The target is the phage gpG-like protein from Methanococcus voltae.

Target sequence: MFKINISKMPNFDKINKNIEKEINQAIVESGTEVENGINENIRNYYEKKNLKGHKKISEKYYKRLYKLGKVPHRGLVSSNENKTKLQDSIHASYDNMICEITCSAEYAKYLEFGRTTKSGKIEQPFFYPAVKEKEDKIKKRFSKIIENSI

Starting minibinder sequence: GDDGDWKIVLRNRALRFYKLIKKRLSILRQIYEAKRELAEAIERRDDGDDDDDDDEREIRRLIRRIRELRAQLPPPDAIERLLNKDLRAEIVRN

All structures and binding effects here are computed, and only experiments could confirm them.

The first design makes the substitutions L38W+R70L in the binder's first and second helices, where neither original residue keeps steady contact with the target. What does this pair do?

Prediction: Binding is expected to be unchanged. W38 and L70 make no lasting contact either, so their hydrophobic surface probably has nothing to bury against. The starting design remains the current lead.

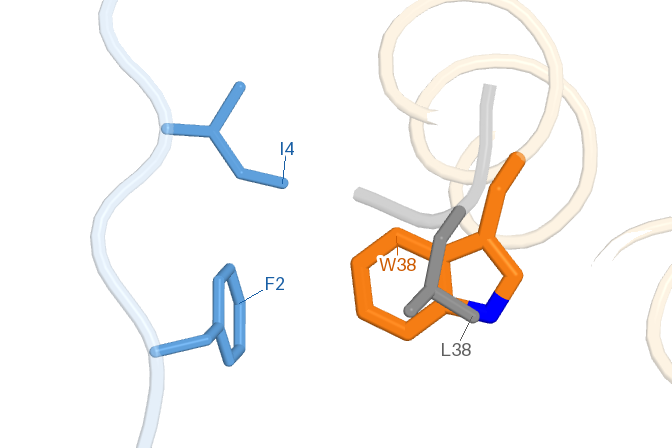
L38W near target F2 and I4, with the old side chain gray, the new one orange and target residues blue. Here and below, any dashes link polar atoms that lie close in one sampled model; the text goes by what most predictions agree on, which may be fewer bonds.

Binder R36 grazes target I4 and I6, while P76, in the third helix, only brushes target I146. How does R36H+P76K fare?

Prediction: Predicted binding is improved, and this becomes the current lead. H36 stays marginal, but K76 packs against target I146 and hydrogen-bonds to the backbone of S149. Lysine's long stem and terminal amine make it the likelier contributor, though the two substitutions are not separated.

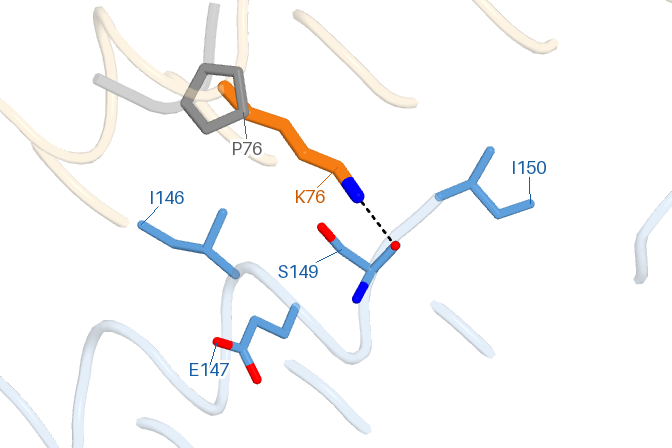
P76K with target I146, E147, S149 and I150.

Also in the third helix, binder L83 lies against target K139, F142 and S143. What happens with L83F?

Prediction: The expected binding stays about the same, and the substitution is not kept. F83 packs only against target F142, so the ring may simply trade one set of contacts for another of similar value.

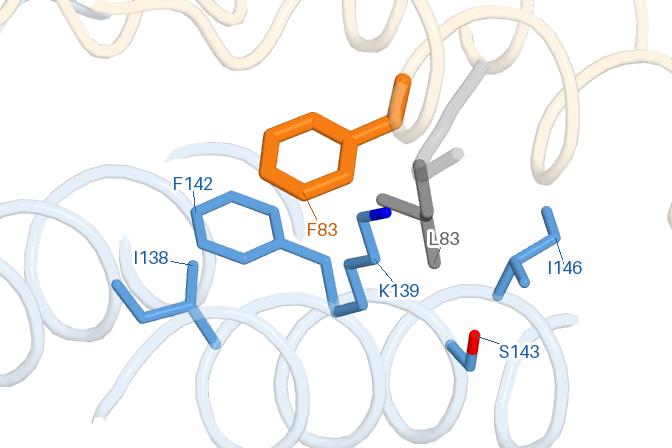
L83F with target I138, K139, F142, S143 and I146.

Binder A39 rests on target I6, L83 sits by target F142, and N84 just reaches target K139. What should we expect from A39H+L83M+N84H?

Prediction: Predicted binding is unchanged, so the current lead stays. H84 packs against and hydrogen-bonds to target K139, but H39 only skims K3 and I4, and M83 retains just F142. Gains and losses may cancel.

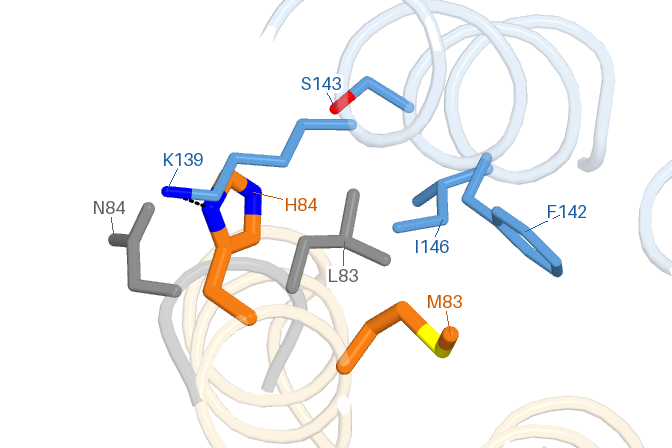
L83M and N84H with target K139, F142, S143 and I146.

In the binder's strand, R11 forms a salt bridge with target E100. In the first helix, F17 sits among target I23, F142 and I146. What follows from R11G+F17L?

Prediction: This is expected to be a weaker binder and is set aside. The salt bridge goes, L17 reaches only target I146, and the binder shifts, losing the backbone hydrogen bond from its I8 to target C103. Glycine may loosen the strand, and leucine may underfill the hydrophobic patch.

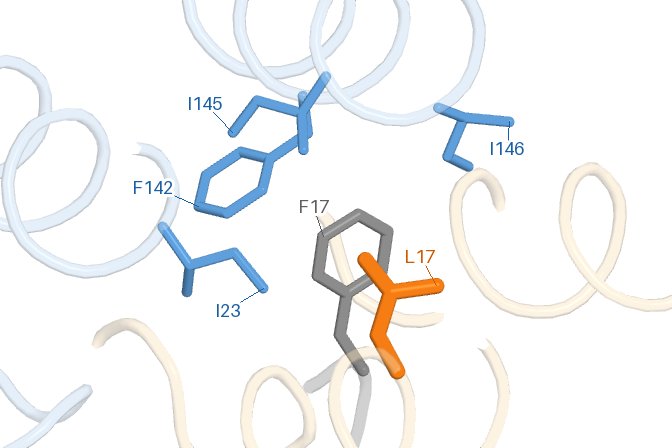
F17L with target I23, F142, I145 and I146.

The binder's strand residue L10 pairs its backbone with target I101 and packs against V34, I101, F127 and V131. How does this site respond to L10Y?

Prediction: The design is expected to be a stronger binder, and Y10 joins the current lead. Tyrosine keeps the same partners, while elsewhere binder W6, F17 and L87 gain contact with target F113, I145 and F142, respectively. The larger ring plausibly fills the pocket more completely.

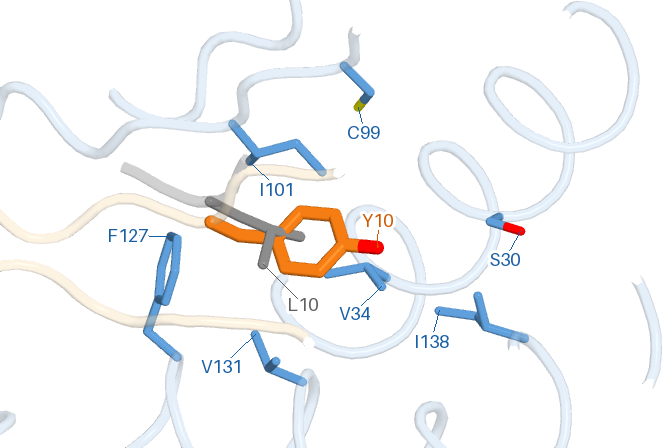
L10Y with target S30, V34, C99, I101, F127, V131 and I138.

Binder Y18 packs against target I19, E20, I23 and M97 and hydrogen-bonds to E20. K76 lies on target I146 and I150 and bonds to the S149 backbone, and I79 touches target I146. Where does Y18W+K76N+I79V leave us?

Prediction: Predicted binding is reduced, and none of these is kept. W18 still packs but loses the hydrogen bond, N76 falls out of steady contact, and V79 still meets target I146. The lost polar bonds and shorter reach at 76 could both matter.

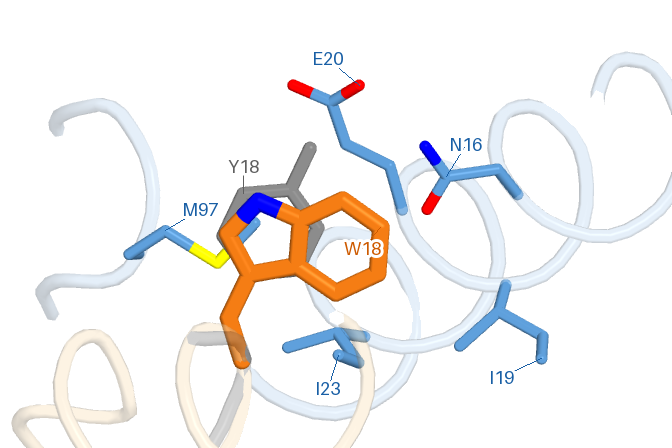
Y18W with target N16, I19, E20, I23 and M97.

Binder I79 has target I146 as its packing partner. What does I79K do on its own?

Prediction: Predicted binding is sharply reduced, so I79 stays. K79 still touches target I146, but binder F17 loses target I145, binder E80 loses I146, and binder R24 loses its bond to the I150 backbone. A charged, flexible side chain probably suits this hydrophobic spot poorly.

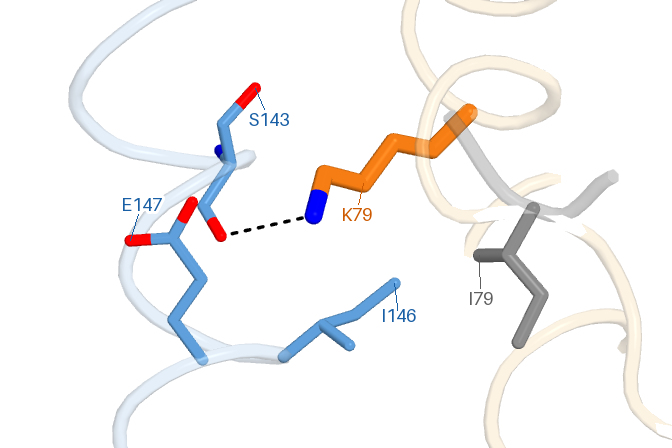
I79K with target S143, I146 and E147.

Binder R13, in the strand, leans on target I98. Does R13Q make a difference?

Prediction: No real change in binding is predicted, and the current lead keeps R13. Q13 only brushes target M97 and I98, which suggests that the arginine's packing and charge contribute little.

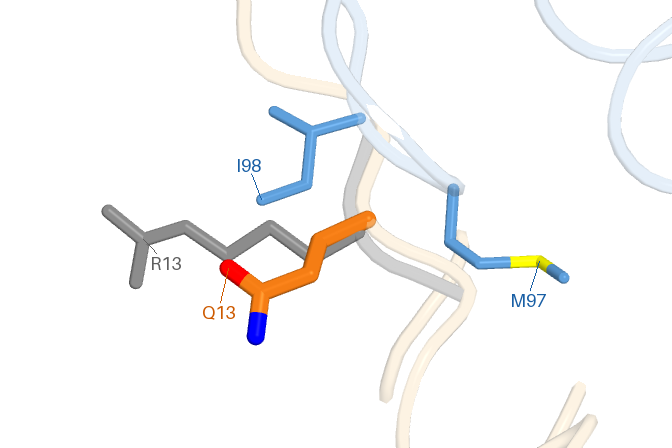
R13Q beside target M97 and I98.

In the current lead, binder L25 packs against target I15 and N16, A39 meets target I4, and the loop residue R88 lightly touches target E135. What comes of L25F+A39N+R88E?

Prediction: A much weaker binder is expected, and the design is dropped. F25 packs against target F12, I15 and I19, and N39 bonds to the I4 backbone, but E88 has no steady partner. Binder W6, F17 and R24 also lose contacts. The ring may displace the helix, or E88 may be repelled by target E135; the contacts do not settle the cause.

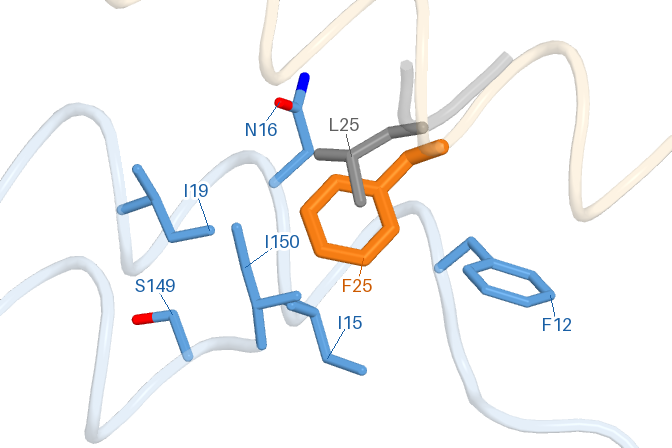
L25F with target F12, I15, N16, I19, S149 and I150.

Binder L38 has no steady partner, E80 hydrogen-bonds to target S143 and touches I146, and L83 now packs against target F142 and S143. What is the effect of L38R+E80G+L83F?

Prediction: Predicted binding is improved, and all three substitutions enter the current lead. Neither R38 nor G80 holds on to the target, but F83 packs against both I138 and F142, and binder K76 adds a bond to the target's E147 backbone. L83F alone was neutral in an earlier lead, so the ring may depend on its surroundings, perhaps on room left by G80. No single substitution can be credited.

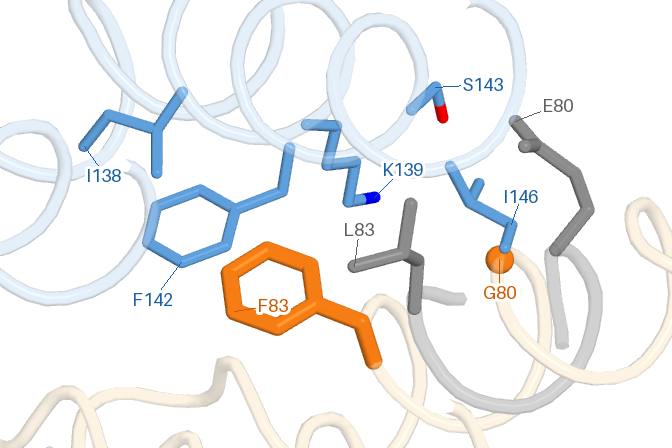
L83F and E80G with target I138, K139, F142, S143 and I146.

Binder D2, in the opening loop, grazes target K109, while I79 rests on target I146 and F83 on target I138 and F142. How does D2S+I79M+F83Y compare?

Prediction: Binding is expected to be reduced, leaving the current lead in place. S2 has no steady contact, M79 keeps target I146, and Y83 holds F142 but loses I138. The added hydroxyl may fit badly in this hydrophobic patch, although the other substitutions could share responsibility.

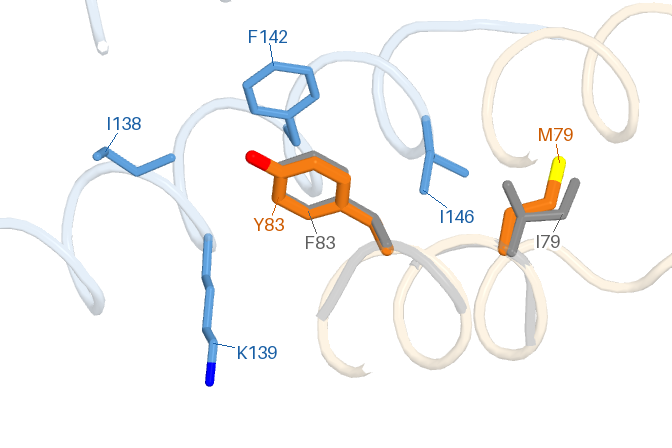
F83Y and I79M with target I138, K139, F142 and I146.

Binder Y10 occupies the pocket of target V34, I101, F127 and V131, and F83 spans target I138 and F142. What if Y10L+F83L restores both leucines?

Prediction: The result is expected to be a weaker binder, so both rings stay. L10 keeps the same partners, L83 exchanges target I138 for K139, and binder W6 loses target F113. This agrees with the earlier predicted gain from Y10 alone, and suggests that leucine underfills that pocket.

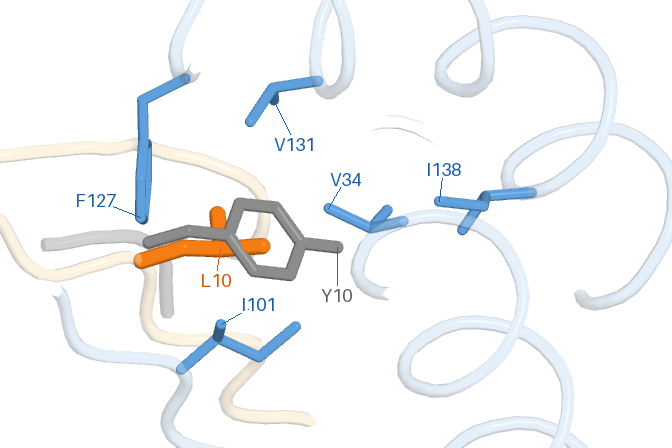
Y10L with target V34, I101, F127, V131 and I138.

Binder K76 lies along target I146 and I150 and bonds to the backbones of E147 and S149, while F83 covers target I138 and F142. What about K76E+F83Q?

Prediction: Predicted binding is greatly reduced, and the pair is rejected. E76 has no stable contact, and Q83 gives up target I138 while gaining a bond to the K139 backbone. Glutamate cannot donate hydrogen bonds as lysine does and may be repelled by target E147, while glutamine probably covers the hydrophobic patch less well.

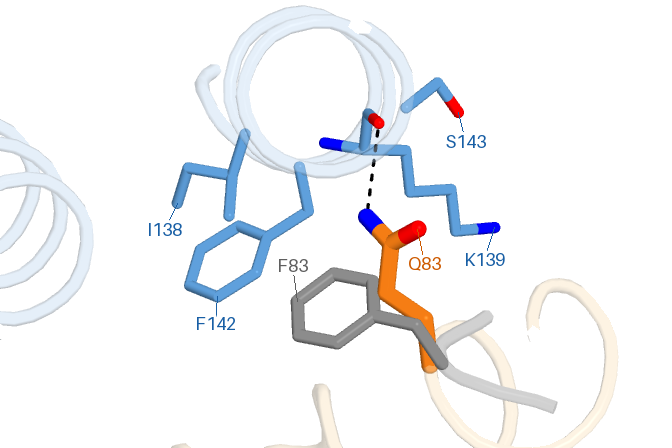
F83Q with target I138, K139, F142 and S143.

Binder R11 makes its salt bridge to target E100, N12 touches target I27 and pairs its backbone with C99, and I42 has no steady partner. How does R11L+N12Q+I42L turn out?

Prediction: A weaker binder is expected, and the current lead stands. L11 loses the salt bridge, Q12 loses both its packing and its backbone pairing, and L42 stays out of contact. Disturbed strand pairing is a likely cause, as with the design containing R11G, though neither isolates position 11.

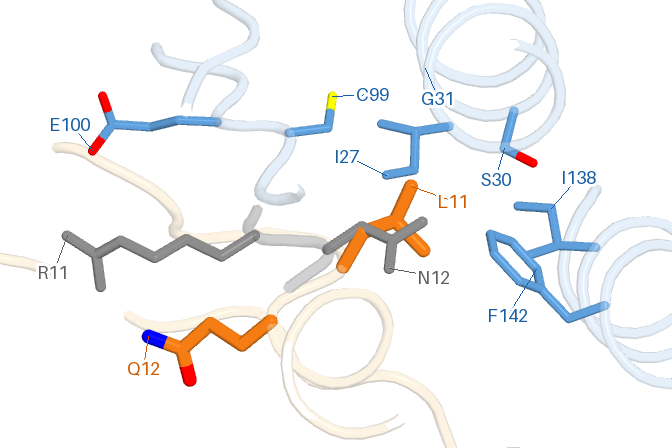
N12Q and R11L with target I27, S30, G31, C99, E100, I138 and F142.

The best design overall carries L10Y+R36H+L38R+P76K+E80G+L83F. It is expected to be a much stronger binder than the start, and its interface is modelled with confidence.

Final sequence: GDDGDWKIVYRNRALRFYKLIKKRLSILRQIYEAKHERAEAIERRDDGDDDDDDDEREIRRLIRRIRELRAQLPPKDAIGRLFNKDLRAEIVRN

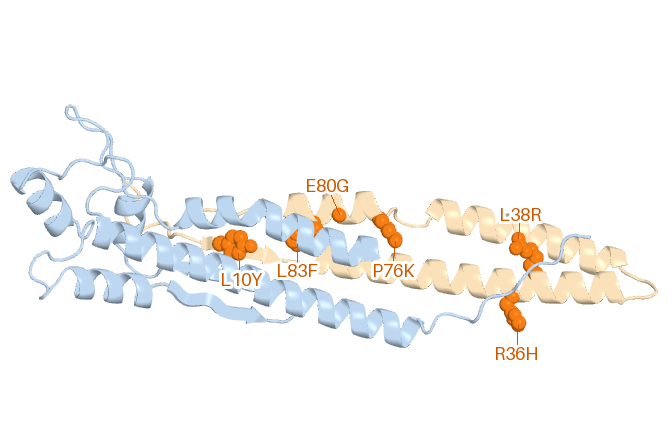
The final complex, with the target pale blue, the binder pale orange and side chains that differ from the start as orange spheres.

So what does this target want? The predictions favor a binder whose residues 8 to 14 pair backbone to backbone with the target stretch from M97 to C103. Along it, they favor tyrosine at 10 in the hydrophobic pocket, R11 opposite target E100, and N12 beside target C99. In the first helix, they favor keeping F17 against target I23, F142 and I146, and Y18 with its hydrogen bond to target E20.

Against the target's C-terminal helix, the predictions favor lysine at binder position 76 to reach backbone carbonyls, hydrophobic isoleucine at 79, and, in the final setting with G80, phenylalanine at 83. They disfavor lysine at 79 and designs that disturb the strand, put asparagine or glutamate at 76, or add polar groups at 83. The evidence is clearest at 10 and 79, where single substitutions change predicted binding; the other preferences rest on combined substitutions.